The target is the copper chaperone CopZ from Halanaerobiales: MEKIKLYLEELSCPDCANKIEQVLNKTEGVKKADVHYTTSKANVEYDPEKIEISGLKKAVAKTGYKVEKTK

The starting antibody Fv, with its heavy and light chains each numbered sequentially: VH: QVQLVQSGAEVKKPGASVKVSCKASGYTFTDFNMHWVRQAPGQGLEWMGRILPEYGRTKYAPRLQDRVTMTRDTSTSTVYMELSSLRSEDTAVYYCARLIRESGEEDYWGQGTTVTVSS VL: DVVMTQSPLSLPVTLGQPASISCKSSQSLLDSAGKNYLNWFQQRPGQSPRRLIYEASRLDSGVPDRFSGSGSGTDFTLKISRVEAEDVGVYYCMQNLRTPWTFGQGTRLEIK

This is the structural model for those sequences.
Amino acid sequence: MEKIKLYLEELSCPDCANKIEQVLNKTEGVKKADVHYTTSKANVEYDPEKIEISGLKKAVAKTGYKVEKTK
Amino acid sequence: QVQLVQSGAEVKKPGASVKVSCKASGYTFTDFNMHWVRQAPGQGLEWMGRILPEYGRTKYAPRLQDRVTMTRDTSTSTVYMELSSLRSEDTAVYYCARLIRESGEEDYWGQGTTVTVSS
Amino acid sequence: DVVMTQSPLSLPVTLGQPASISCKSSQSLLDSAGKNYLNWFQQRPGQSPRRLIYEASRLDSGVPDRFSGSGSGTDFTLKISRVEAEDVGVYYCMQNLRTPWTFGQGTRLEIK
């Protein structure tokens, strides 16, 4: 398991954060995702044997938001 | 366009080490895992391991894990594979490859680096 | 390690005719989500490998539709509906469900 922080473009509403969190938690290879509206950041624990950082970014993109940076 | 450009051919003696580089361009280097695969003359493909470029974390094939080291330099978008205690059976073409386990992206391979181990 | 076994190892084919390559794994390649982590690669003479098929049956971008993959679990097949001269090379199956990732021995396809 690996842990990563996704820096998102500024979220426009709390429901937007909840939608991103739901998509990430339903994504194969993601164990846990917590998305924080006020800081526009997501903390993701994932299995690097199942999904890569590019896959996490694609999952967020399904909601219309971009991942700007990772740490 | 994605490119993986590897360092040139190497000739080594048994017991030496070799370090092969792989420079990536055309994509976000840290978003994708990088793999190393080798092929002895006239033989099939052997997966050597992979590196996660964001953190430099590695996983190696058990047969090689005591002799192989993979590193990266994110400032130059370059991955390195070092194989120590070389033997004649390590003579092979060494490939770096951006291989994705799940859908949506093409694979990309370097041109290959020939390493010859002879006394 | 998951052992990948291909047959045949040598496959002479008449131009324009179909070709079929079998790959068997020592363990199931099916994950809990129902995906098969089986890939097919082509290596033309003097070139780097190129992926043709991923997830057992999904055609990679830019790969001609005369290539197809089928199978599930432990038994997989690559088919070429009409072999062309450019198809000469070695074909490898590869599993990427479990590390170490492992390849089949290769099937050398030649034109008769």

All structures and shifts in binding described here are computed predictions, and none has been measured.

## Heavy D31W

Heavy D31, in CDR-H1, forms a salt bridge with target K57 and a backbone hydrogen bond with target S54, resting against both. If you try D31W on the starting design, the first template, what would you anticipate?

A large decline in predicted binding. The mutant has no reliable bound structure, but losing the charge pair and adding a bulky ring are both plausible causes.

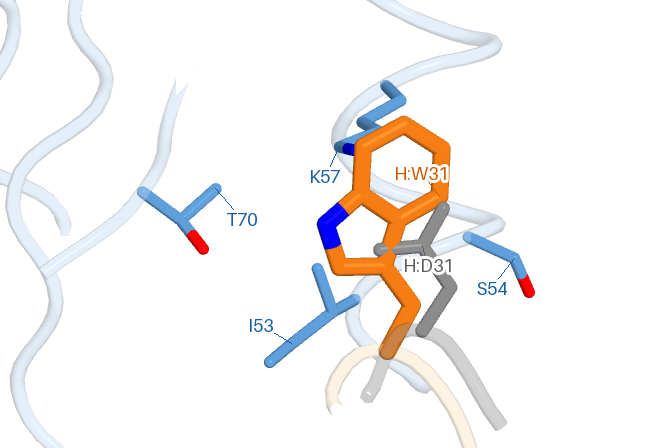
Heavy D31W is overlaid on the template's pose, with the old side chain gray, the new one orange and target I53, S54, K57 and T70 blue. In every panel, a dashed line is a polar contact in that particular model; the text goes by what most predictions agree on, which may be fewer bonds.

## Heavy R101Y

In CDR-H3, heavy R101 lies along target E49 and K50 and hydrogen bonds to the E49 backbone. Does R101Y leave predicted affinity intact?

No, it drops sharply, and no convincing complex emerges. A rigid, neutral ring probably cannot replace arginine's long, positive reach into this target loop.

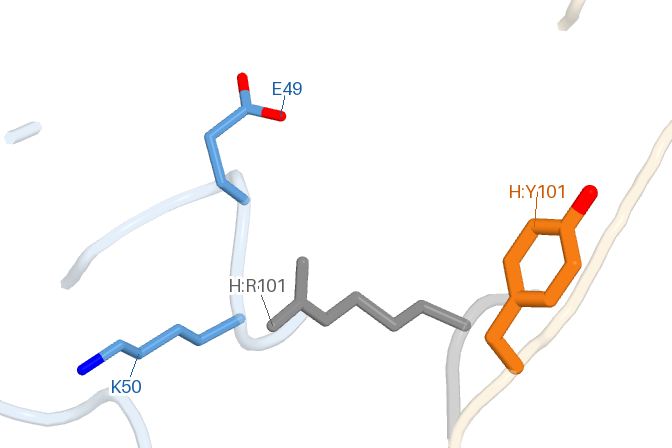
Heavy R101Y is overlaid on the template's pose beside target E49 and K50.

## Heavy L52E

Heavy L52, in CDR-H2, sits against target E2 and P48. Is the L52E mutant predicted to be the better binder?

No, it is comparable, so the template keeps leucine. The glutamate gives up that packing and hydrogen bonds to target Y46, as does heavy R57. Heavy E54 also bonds to target T70, and heavy Y55 meets target I4. These gains may simply balance the loss.

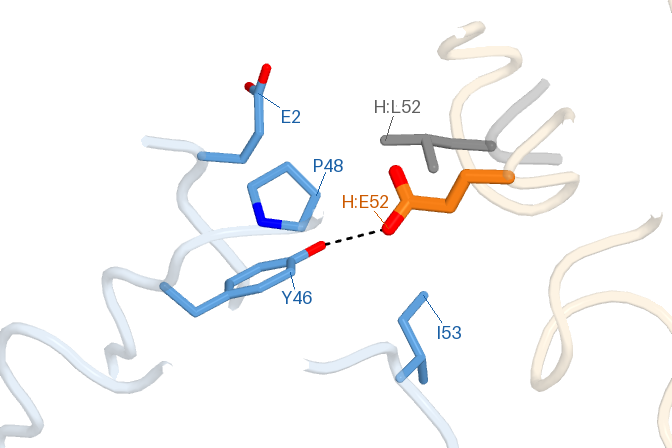
Heavy L52E is shown with target E2, Y46, P48 and I53.

## Heavy L52F

How would you characterise the impact of heavy L52F, which puts a ring where leucine touches target E2 and P48?

The modelled bound state is greatly destabilised. The antibody cannot be placed with confidence, perhaps because the space is too tight for phenylalanine.

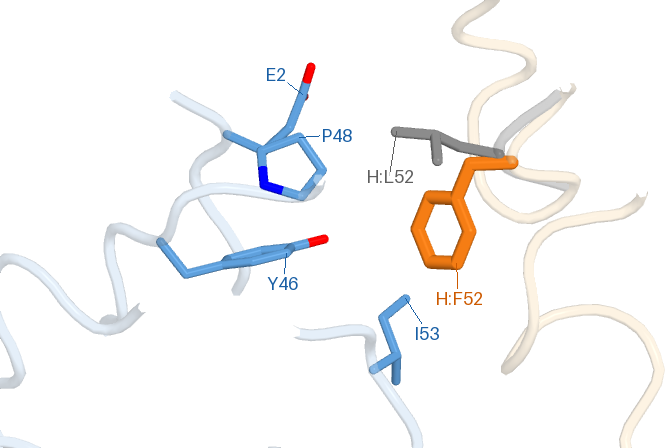
Heavy L52F is overlaid on the template's pose among target E2, Y46, P48 and I53.

## Heavy L99N

Heavy L99, in CDR-H3, only grazes target E52. What would you expect from the polar change L99N?

A steep fall in predicted binding, with no dependable pose. So faint a contact does not explain this; the leucine may instead support the shape of its own loop.

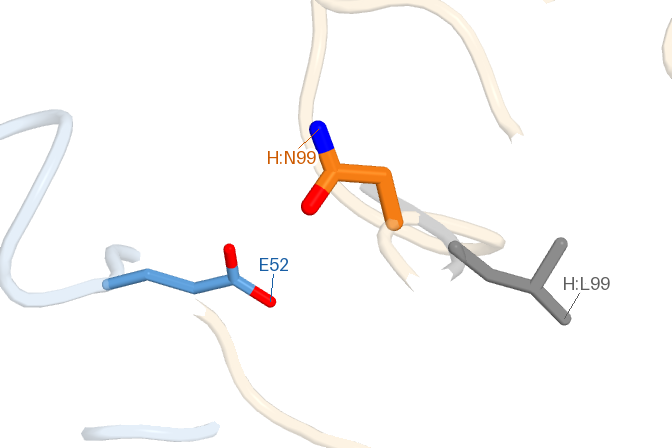
Heavy L99N is shown near target E52.

## Heavy Y55D

Heavy Y55, in CDR-H2, leans on target K71 and hydrogen bonds to the backbones of target K3 and K71. Does predicted affinity survive Y55D?

No, it falls a long way, and the binding geometry becomes uncertain. Aspartate likely lacks the reach and nonpolar surface that a ring offers these target strands.

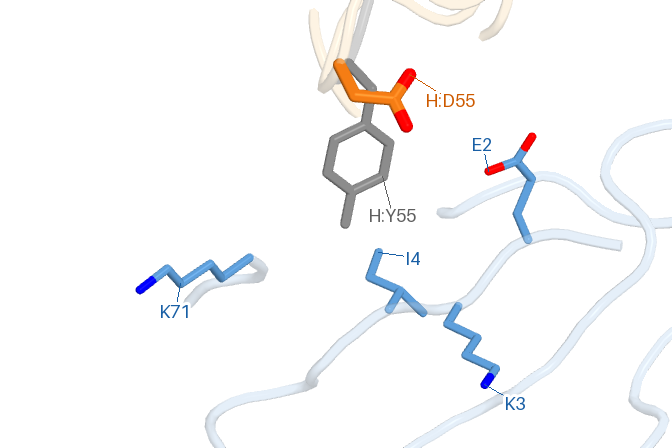
Heavy Y55D is shown with target E2, K3, I4 and K71.

## Heavy L99G

Heavy L99G removes the side chain that brushes target E52. Is this mutant predicted to bind better?

No, far worse, and it finds no trustworthy pose. Together with the asparagine result, this suggests that CDR-H3 needs leucine's hydrophobic bulk for support.

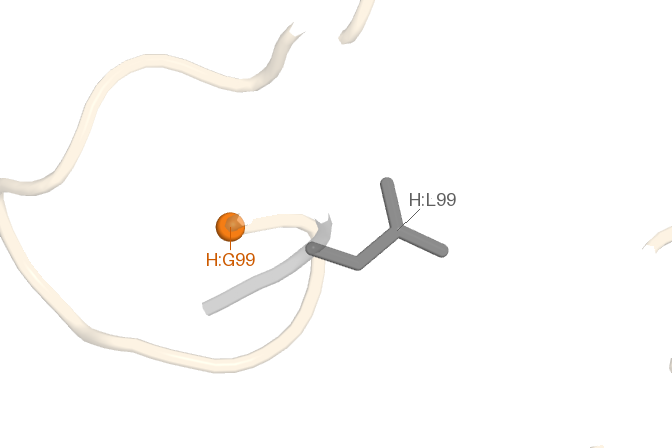
Heavy L99G is overlaid on the template's pose, with no target residue close enough to draw.

## Heavy I100T

Next along CDR-H3, heavy I100 makes only marginal contact with target E52. How does I100T affect the bound state?

It is predicted to be greatly stabilised, and this mutant becomes the template. Threonine hydrogen bonds to target E52, probably suiting the carboxylate better than a hydrocarbon of similar shape. Heavy E102 now touches and bonds to target S54, and heavy D31 adds a backbone bond with target I53, although heavy E105 loses its packing against target K58.

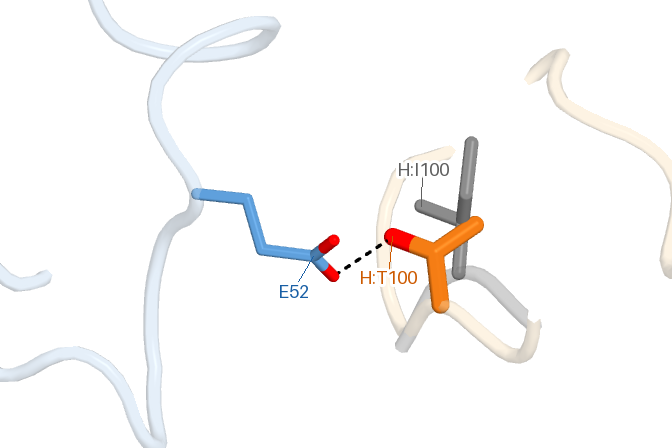
Heavy I100T is shown beside target E52.

## Heavy E54L

Heavy E54, in CDR-H2, rests on target I53. If you try E54L, what outcome would you anticipate?

An improvement in predicted binding, so the change joins I100T in the template. Leucine keeps the contact with target I53 and also reaches target K71. A nonpolar side chain likely fits against isoleucine and lysine's carbon stem better than a charged one does.

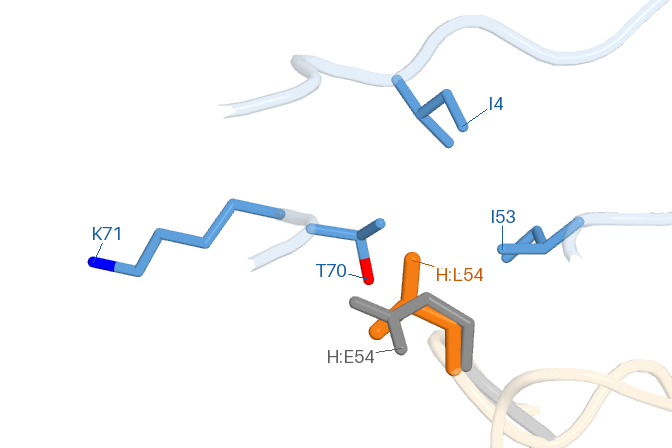
Heavy E54L is shown with target I4, I53, T70 and K71.

## Heavy D31F

Heavy D31 still contacts target S54 and pairs with target K57. Does D31F leave predicted affinity intact?

No, it drops steeply. The ring covers target I53, S54 and K57 and the backbone bond to S54 persists, while heavy L54 shifts from target K71 to I4. The salt bridge is gone, however, and extra packing apparently cannot replace it.

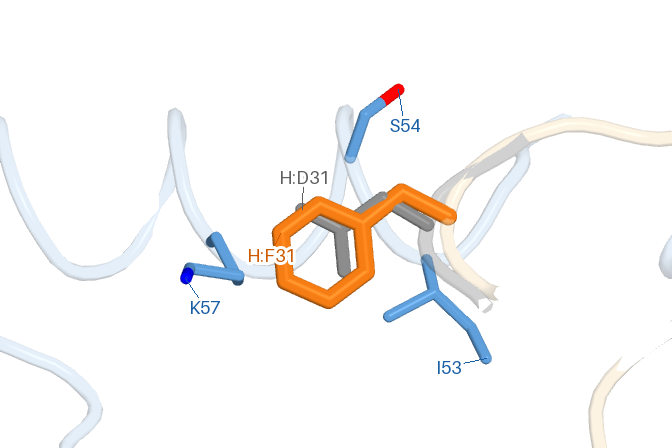
Heavy D31F is shown with target I53, S54 and K57.

## Heavy T100Y

Heavy T100 hydrogen bonds to target E52. Is T100Y, with its hydroxyl on a ring, predicted to be the better binder?

No, it is far worse. Tyrosine lies against target E52 and bonds to the target G55 backbone instead. Light K35 and Y37 engage target E28 and heavy R101 touches target K50, but heavy E102 loses target S54 and heavy L54 loses target K71. The ring seems to carry its hydroxyl too far and disturb neighbouring contacts.

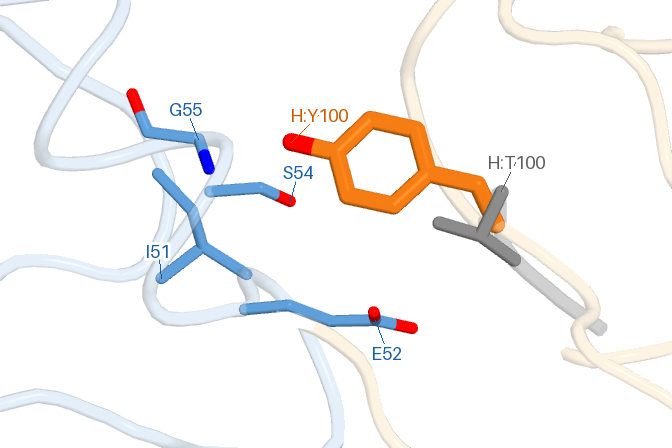
Heavy T100Y is shown with target I51, E52, S54 and G55.

## Heavy R101K

Heavy R101 donates a hydrogen bond to the target E49 backbone. How would you describe the impact of R101K?

The modelled complex is destabilised. Lysine keeps that bond, and light K35 gains a salt bridge with target E28, so the contacts do not explain the decline. Arginine's broader head may hold the loop with better geometry.

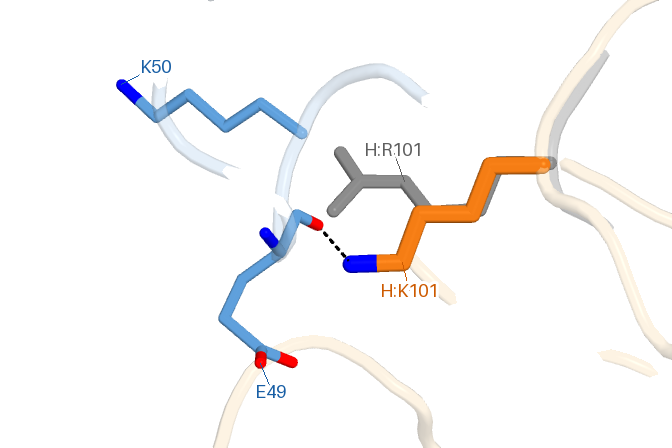
Heavy R101K is shown with target E49 and K50.

## Heavy L52I

Heavy L52I moves a branch in the side chain that meets target E2 and P48. What would you expect?

A decline in predicted binding. Isoleucine retains target P48 but loses E2. Heavy L54 and Y55 both leave target K71, for target I4 and the K3 backbone respectively. Branching close to the backbone probably fits this space less well.

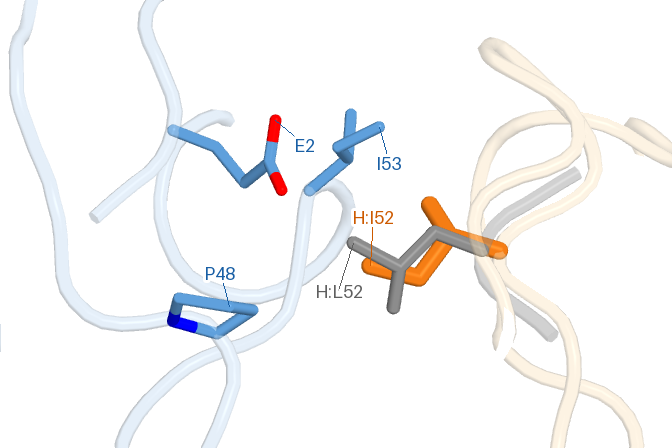
Heavy L52I is shown with target E2, P48 and I53.

## Heavy E102L

Heavy E102, in CDR-H3, hydrogen bonds to target S54 and the G55 backbone and forms a salt bridge with target K58. Is predicted affinity preserved by E102L?

No, it is much reduced. Leucine settles against target E28, K50 and I51, with a backbone bond to K50. Heavy T100 and R101 gain some packing, but heavy N33 and T100 lose their hydrogen bonds to target E52. The carboxylate appears to anchor the loop to the target helix.

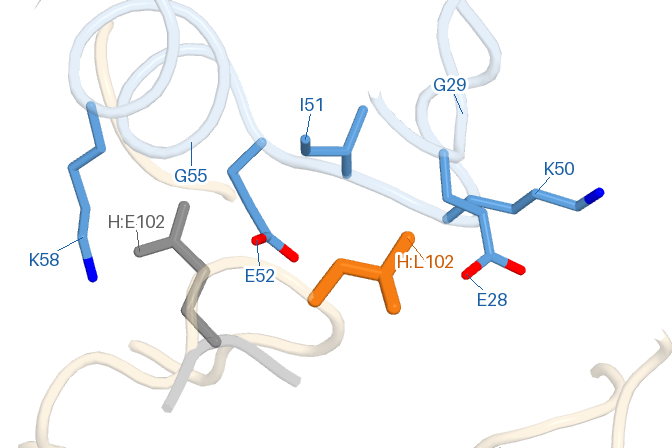
Heavy E102L is shown with target residues including E28, K50, I51, E52, G55 and K58.

## Heavy S103W

Heavy S103, also in CDR-H3, scarcely reaches target K58. Is the S103W mutant predicted to bind better?

No, much worse. Its backbone bonds to target K58, heavy L54 and E102 gain contact with target I4 and G55 respectively, and light K35 pairs with target E28. These gains leave the result unexplained, though the loop may accommodate a large ring poorly.

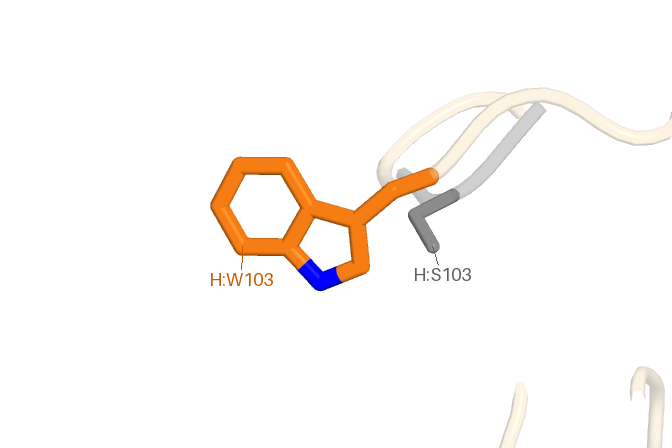
Heavy S103W is shown with no target residue near enough to draw.

## Heavy T30D

Heavy T30, in CDR-H1, lightly brushes target I53 and T70. What does T30D do to the bound state?

It is predicted to destabilise it strongly. Aspartate brushes only target I53, while heavy L54 gains target I4 and light K35 pairs with target E28. The contacts offer no clear cause; another negative charge beside heavy D31 may be unfavourable.

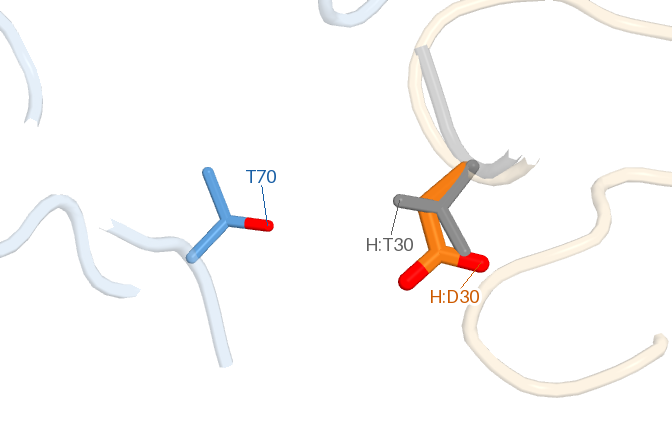
Heavy T30D is shown near target T70.

## Heavy D31T

Heavy D31T puts a small, neutral side chain where aspartate meets target S54 and K57. What outcome would you anticipate?

A large loss of predicted binding, without a reliable pose. Small and large replacements alike fare badly here, which points to the salt bridge with target K57 as the feature that matters.

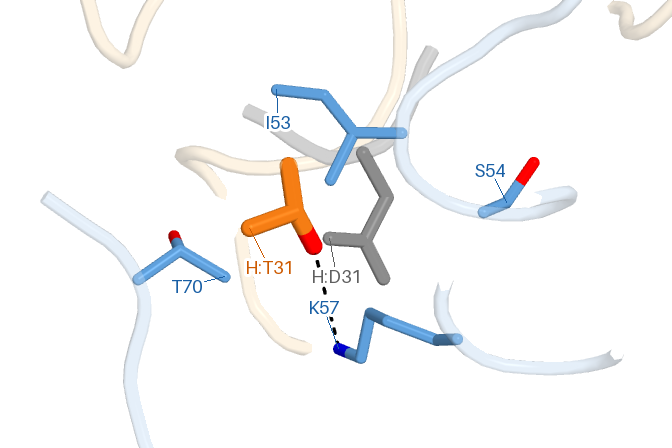
Heavy D31T is shown with target I53, S54, K57 and T70.

## Heavy Y55F

In the template, heavy Y55 rests on target K71 and hydrogen bonds to its backbone. Does removing the hydroxyl with Y55F leave predicted affinity unchanged?

No, it increases, and the change is kept. Phenylalanine leaves target K71 to lie against target E2 and I4, and heavy L54 also gains I4. Nonpolar packing on these strands seems to be worth more than the lost hydrogen bond.

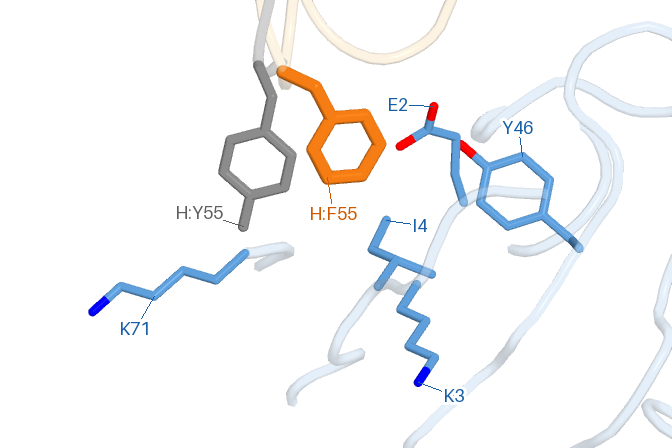
Heavy Y55F is shown with target E2, K3, I4, Y46 and K71.

## Which design comes out best?

The design carrying heavy E54L, Y55F and I100T has a confidently modelled interface and is predicted to bind far better than the start.

Its sequence is: VH: QVQLVQSGAEVKKPGASVKVSCKASGYTFTDFNMHWVRQAPGQGLEWMGRILPLFGRTKYAPRLQDRVTMTRDTSTSTVYMELSSLRSEDTAVYYCARLTRESGEEDYWGQGTTVTVSS VL: DVVMTQSPLSLPVTLGQPASISCKSSQSLLDSAGKNYLNWFQQRPGQSPRRLIYEASRLDSGVPDRFSGSGSGTDFTLKISRVEAEDVGVYYCMQNLRTPWTFGQGTRLEIK

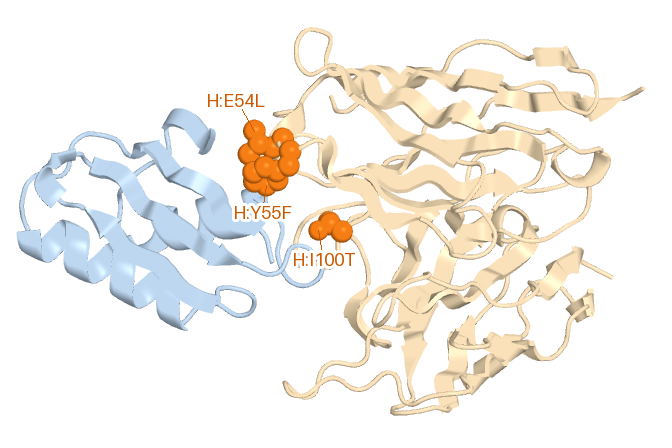
The whole complex shows the target in pale blue and the antibody in pale orange, with side chains that differ from the start as orange spheres.

## What does this target want from a binder?

The predictions favor a heavy chain that meets the target helix with acids: heavy D31 for target K57, and heavy E102 and E105 for target K58. At the neighbouring target loop, they favor a small hydroxyl at heavy 100 for target E52 and arginine at heavy 101 for the target E49 backbone. Heavy R50 and K59 also pair with target E49, and heavy R57 with target E2, although no mutant tests them.

Around target E2, I4, P48 and I53, the preference is for well-fitted nonpolar side chains: leucine at heavy 52 and 54, and phenylalanine at heavy 55. Glutamate is tolerated at heavy 52, whereas isoleucine and phenylalanine are disfavored.

The predictions argue against removing the acids at heavy 31 and 102, placing aspartate at heavy 30 or 55, or putting large rings at heavy 100, 101 or 103. They also favor keeping heavy T30, L99 and S103, which hardly touch the target yet are costly to replace in every mutant tried.